# Substitutions in a minibinder against a Moorena SPOR domain-containing protein

A phenylalanine on a strand of the target, lying beside a helix, marked the site occupied by this 71-residue minibinder. The target was a SPOR domain-containing protein from an unclassified Moorena. All structures and effects on binding described here were computed, and none was tested by experiment.

Target sequence: MPKQQVVTGHKTTAPPPSQSTKINYYVILDDGSSSGLAKARKIVPGAFLGRFPQGMRIQMGAFRNEAKANALANQLRQQGMSVSIYIP

Starting binder sequence: LLSEKELEKLVEKYLDLLYKAKNIKEARKIAKEFEEEFRKNSSKYILVIMVFPGSKPNGYFYNMRYEKKKQ

This is the structural model for those sequences.
């Protein structure tokens, strides 16, 4: 299972600022395909594939503040993207 | 090199600064400082942060991840 070290923040043994789930909110697309990543990067150049409990997903943003995560998610949904917020 | 708890405090400090940044230019400056400080103080990981514009005039968002140090 080596693929997680390449692209994802799923490896969080360095001090994630929130070992608790209440500090980090990850805005992810429901799409985890490489073609989906290419499209996502046209909007968020820093988007990348990560491994999440539901599978490979495209991470669009990572926030301590839920309101900021919701703002990005709403903006992406207005652009037609299917978006979830993952809380670790 | 910093302990896990000291690194947590470093990360909390910089995430608070990012939250408070007034515009994308300030946020990018903070992100660069954060990346450098984390890299200097962590033996196992680097932090990669990308800052991008939001829909509002001075709005911004960011994405971040930890990557293992290789070489």
């Amino acid at each position: 299972m080596p693929k997680q070290q390449v692209v994802t923040g799923h490896k969080t043994t360095a001090p994630p600022p929130s070992q608790s789930t209440k500090i980090n909110y990850y805005v992810i697309l429901d799409d985890g395909s490489s073609s989906g990543l290419a499209k996502a990067r046209k909007i968020v150049p820093g988007a990348f594939l990560g491994r999440f409990p539901q599978g490979m997903r495209i991470q669009m943003g990572a926030f301590r503040n839920e309101a900021k995560a919701n703002a990005l998610a709403n903006q992406l949904r207005q652009q037609g993207m299917s978006v979830s917020i993952y809380i670790p | 090199l910093l302990s896990e708890k000291e690194l947590e405090k470093l990360v909390e400090k910089y995430l608070d600064l990012l939250y408070k940044a007034k515009n994308i230019k300030e946020a990018r400056k903070i992100a660069k400082e954060f990346e450098e400080e984390f890299r200097k103080n962590s033996s196992k990981y680097i932090l990669v942060i990308m800052v991008f514009p939001g829909s509002k005039p001075n709005g911004y968002f960011y994405n971040m991840r930890y990557e293992k140090k290789k070489q």

In the starting model, that phenylalanine, target F63, joined helix residues K68, A71 and L72 around binder F61. The binder's second strand ran along target Q59 to F63, its first strand met target V44 and G46, and its first helix faced target R64 and N65. Each variant was made from and compared with the reference, meaning the best design up to that point.

1. Y66W, in the binder's second strand, made predicted binding much weaker. The tyrosine had rested against target loop residues P16 and P17, whereas the variant could not be placed reliably on the target. The larger ring may have fitted poorly in this background, but no contacts were available to confirm that.

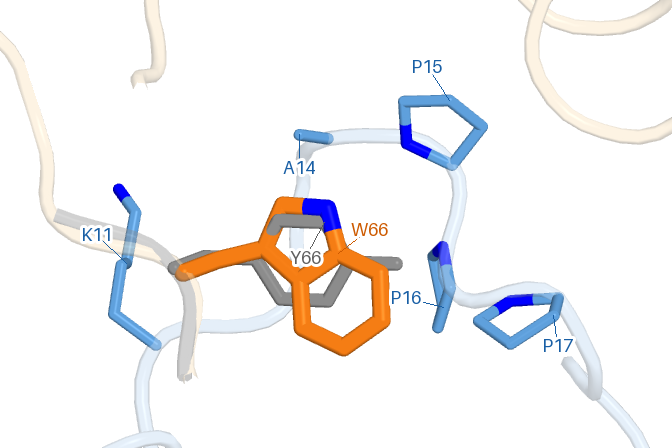
Y66W overlaid on the earlier pose, with the old side chain gray, the new one orange and target residues, including A14, P16 and P17, blue. Each close-up shows one of several predicted models, with close polar atoms joined by dashes; the discussion ignores those that don't recur across predictions.

2. E12D, in the first helix, was predicted to strengthen binding greatly, and this variant became the reference. The glutamate had only grazed target R64, while the aspartate formed salt bridges with target K22 and R64. Binder E8 also came to lie against target S20. Since the charge was unchanged, the shorter side chain probably positioned its carboxylate better for these basic residues.

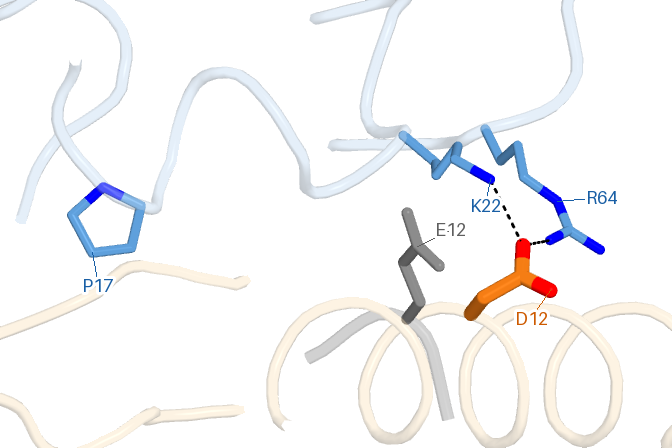
E12D with target P17, K22 and R64.

3. With M50G and F61D, one in each strand, predicted binding was much weaker. Binder M50 had covered target G46, and F61 had sat among target F63, K68, A71 and L72. The variant had no dependable bound arrangement. Removing a side chain and putting a charge in a largely nonpolar patch could each have been costly, but their effects were not separated.

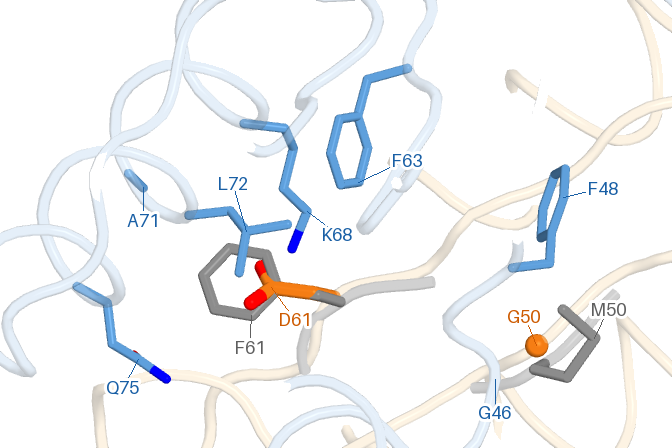
M50G and F61D overlaid on the earlier pose, near target G46, F63, K68 and L72.

4. The strand substitutions F52L and N63S were predicted to weaken binding sharply. Binder F52 had contacted target V44 and L72, while N63 had hydrogen-bonded to the target backbone at G46, Q59, M60 and G61 and to the Q59 side chain. The variant's position was uncertain. Both replacements were smaller and may have fallen short of these partners.

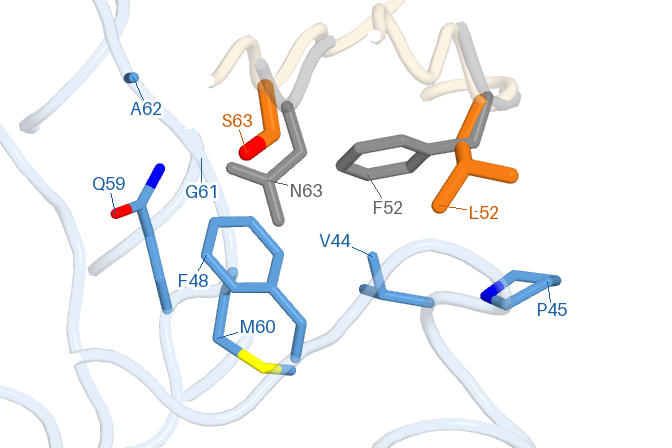
F52L and N63S overlaid on the earlier pose, near target V44, F48, Q59, M60 and G61.

5. Combining E4I in the first helix with N63T also left predicted binding much weaker, without a reliable model of the complex. Binder E4 had held no steady contact, making the loss of the N63 hydrogen bonds the likelier cause, although this was not isolated. Threonine, like serine, lacks the amide with which asparagine can bridge several backbone groups.

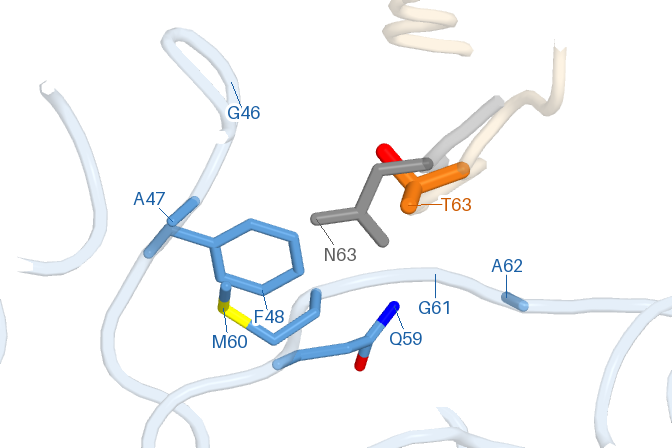
N63T overlaid on the earlier pose, near target G46, F48, Q59, M60 and G61.

6. F61M alone was predicted to weaken binding greatly. The phenylalanine had filled the space bounded by target F63, K68, A71 and L72, and the methionine variant found no convincing placement. Because methionine is also nonpolar, the result suggested that this patch favored the shape and rigidity of an aromatic ring.

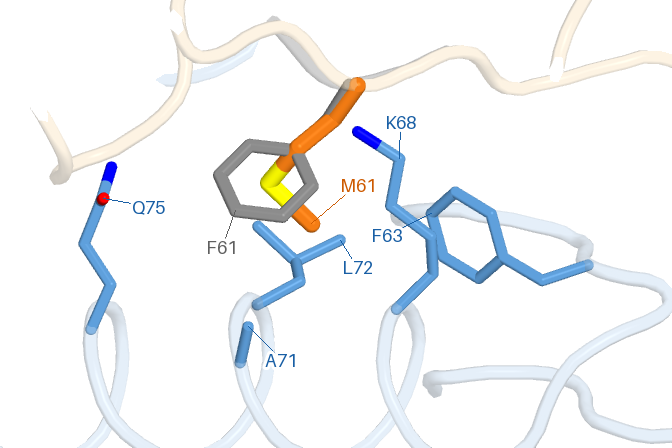
F61M overlaid on the earlier pose, near target F63, K68, A71 and L72.

7. Y66W, now in the presence of D12, left predicted binding about the same and was not retained. In this reference the tyrosine touched target M1 and T21. The tryptophan met target P15, P16 and I23 instead, and binder E8 lost its packing against target S20. The exchange appeared roughly even, and the contrast with variant 1 indicated that its effect depended on the background.

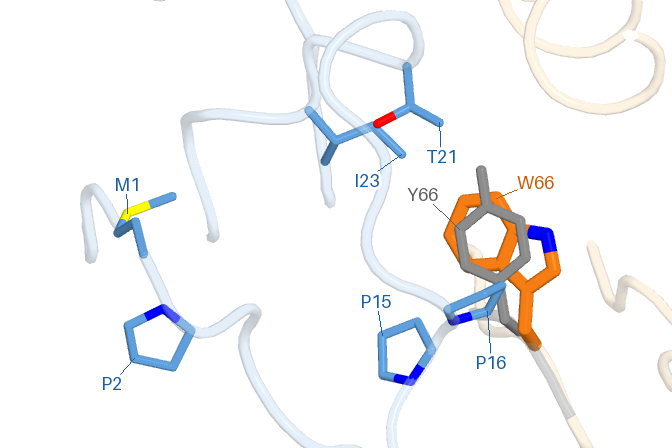
Y66W with target M1, P15, P16, T21 and I23.

8. When Y66W was paired with K68P, further along the binder's second strand, predicted binding was stronger, and both were carried forward. W66 lay against target P17 and I23, replacing the tyrosine's contacts with M1 and T21. Binder position 68 made no lasting target contact as either residue. Comparison with variant 7 pointed to the proline as the difference, perhaps because it restrained the backbone near the tryptophan.

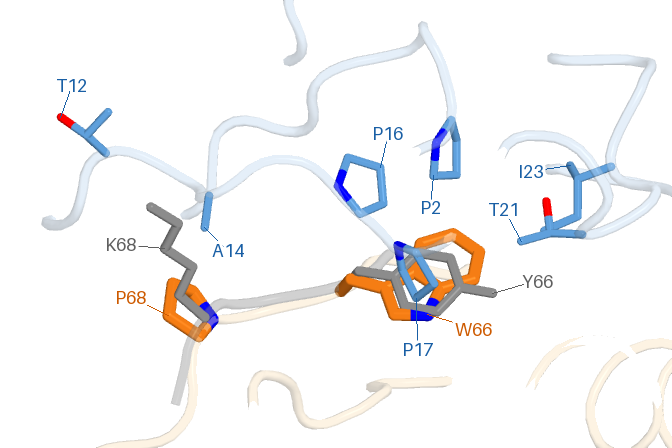
Y66W and K68P with target P16, P17, T21 and I23.

9. R65G, in the second strand, made predicted binding far weaker. The arginine had leaned on target V6 and F48, and the glycine variant could not be positioned with confidence. Glycine offers none of arginine's long packing surface, and its flexibility may also have loosened the strand.

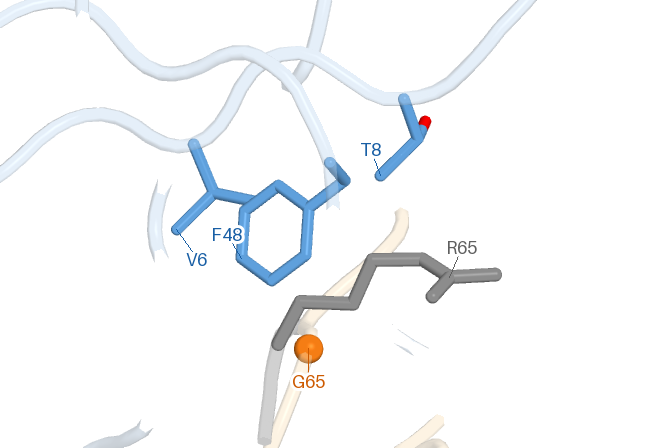
R65G overlaid on the earlier pose, near target V6, T8 and F48.

10. Y19D, in the first helix, was predicted to strengthen binding and entered the reference. The tyrosine had rested on target N65, whereas the aspartate only brushed target R64. Binder L15 gained contact with R64 and left target K22, and binder Y60 lost its packing against target K68. Extra negative charge near R64 or the repacking of L15 may have helped, although D19 formed no salt bridge in this model.

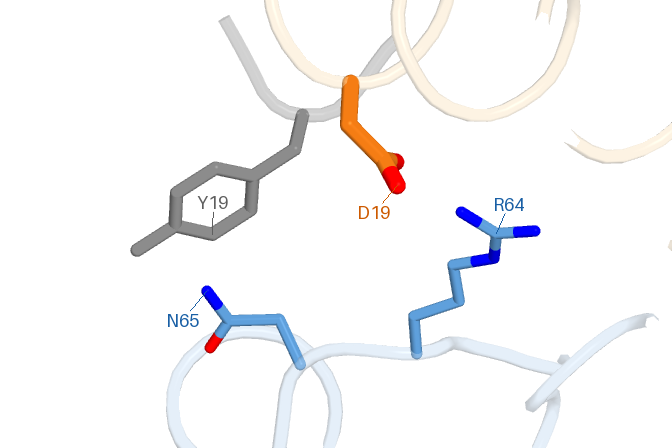
Y19D with target R64 and N65.

11. Predicted binding was much weaker with F61D alone. The ring's contacts with target F63, K68, A71 and L72 gave way to an ill-defined complex. This substitution was therefore damaging without M50G, probably because a short, charged side chain could neither fill the patch nor stay well hydrated within it.

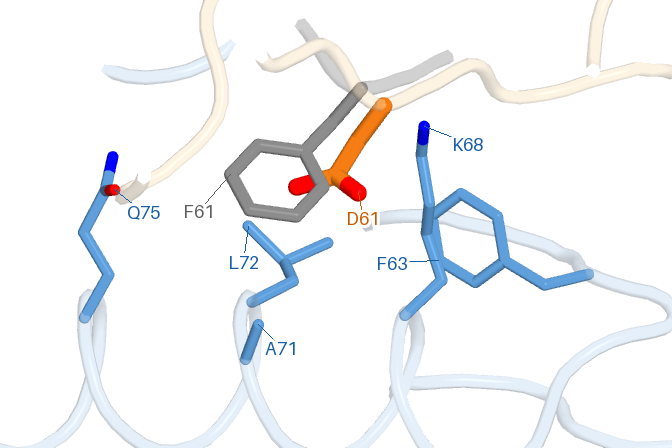
F61D overlaid on the earlier pose, near target F63, K68, A71 and L72.

12. F52M, in the first strand, was predicted to weaken binding substantially. Methionine kept the contact with target V44 but exchanged L72 for P45 and G46. Hydrogen bonds from binder S55 to target Q75 and from the binder Y60 backbone to target K68 also disappeared. New contacts, including a salt bridge from binder D19 to target R64, did not compensate. The ring may have held this part of the binder against the target helix.

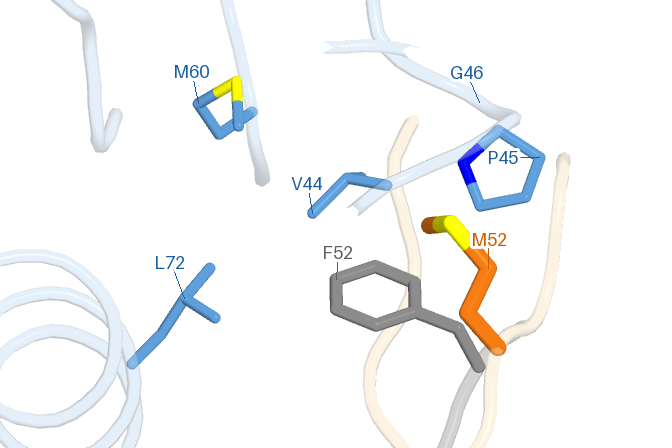
F52M with target V44, P45, G46 and L72.

13. Together, D12G and L15R in the first helix made predicted binding much weaker. D12 had formed a salt bridge with target R64, and L15 had nestled against target I23 and R64. No trustworthy placement emerged for the variant. Removing an acid and adding a base plausibly made the helix repel R64, and glycine may also have destabilized it.

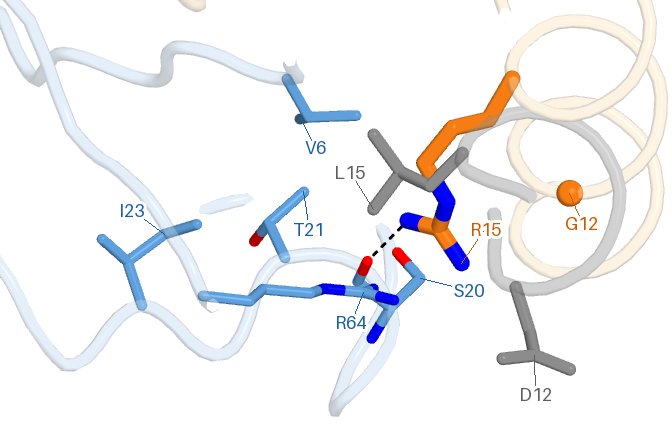
D12G and L15R with target T21, I23 and R64.

14. Predicted binding was weaker when L15E was combined with P53Y in the first strand. The glutamate preserved the leucine's contacts with target I23 and R64 and added hydrogen bonds to target T21 and the K22 backbone. The tyrosine lost the proline's marginal contact with target Q75. Elsewhere, binder Y62 gained a backbone hydrogen bond with target A62, and binder E8 lost its bond to target S20. These mixed changes did not clearly explain the decline.

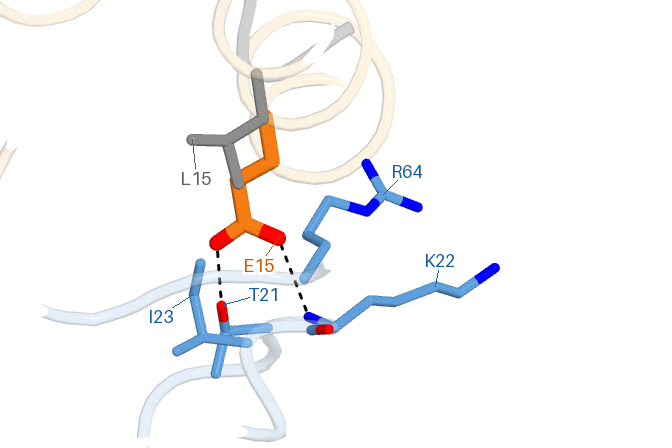
L15E with target T21, K22, I23 and R64.

15. Y45F, in the first strand, left predicted binding essentially unchanged, so the reference kept its tyrosine. That residue had touched target A14, while the phenylalanine had no consistent partner, and binder E8 no longer rested against target S20. These peripheral contacts seemed to contribute little.

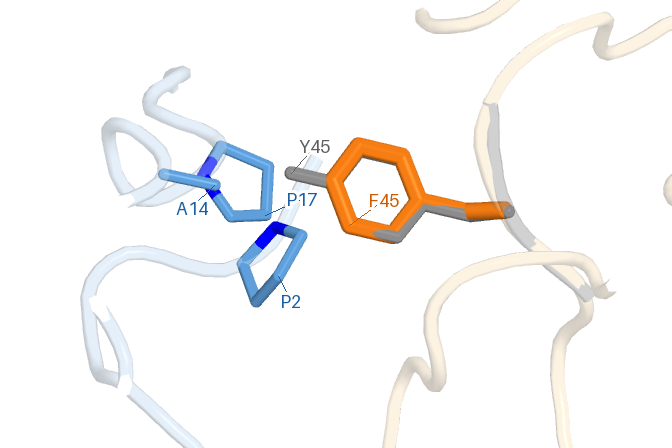
Y45F with target P2, A14 and P17.

16. V11I in the first helix, together with F61D, was predicted to weaken binding greatly. Isoleucine contacted target T21 as valine had. The aspartate still reached target F63 and L72 but lacked the ring's contacts with K68 and A71. Given variant 11, F61D was probably sufficient to explain the loss.

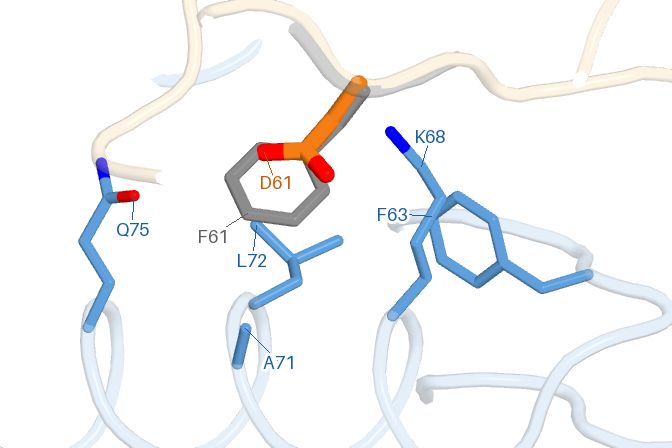
F61D with target F63, K68, A71 and L72.

17. With L15Y in the first helix and Y62R in the second strand, predicted binding was far weaker. Y15 retained the leucine's contacts with target I23 and R64. R62 made a backbone hydrogen bond with target A62, but gave up the tyrosine's packing against target F63 and brought a positive charge close to target K68. Binder Y60 lost its hydrogen bond to that lysine, and F61 lost its packing against it. Repulsion was a plausible cause, although an effect of L15Y could not be excluded.

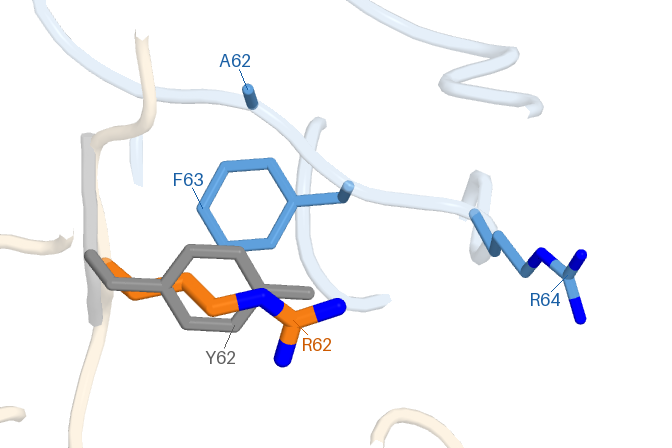
Y62R with target A62, F63 and R64.

The best design was variant 10, which carried E12D, Y19D, Y66W and K68P. Its complex was modeled with confidence, and its predicted binding was much stronger than that of the starting design.

Final binder sequence: LLSEKELEKLVDKYLDLLDKAKNIKEARKIAKEFEEEFRKNSSKYILVIMVFPGSKPNGYFYNMRWEPKKQ

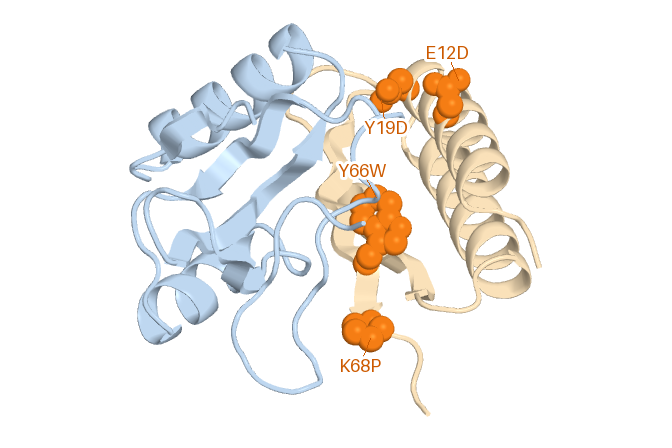
The whole final complex, with the target pale blue, the binder pale orange and side chains that differ from the start as orange spheres.

The predictions favored a binder with phenylalanine at position 61, between target F63 and the adjacent helix, and at position 52, against target V44 and L72. They also favored arginine over glycine at binder position 65, against target F48. Binder N63 appeared well suited to hydrogen bonding with the target backbone, and Y62 and L15 to packing against target F63 and I23, respectively, although these were changed only in pairs. On the helix facing target R64, aspartate was preferred at positions 12 and 19, while tryptophan at 66 was favored only alongside proline at 68. Position 45 accepted tyrosine or phenylalanine. The models argued against methionine at 52 or 61, aspartate at 61 and glycine at 65, and, less directly, against small hydroxyl side chains at 63 and added positive charge near target R64 or K68.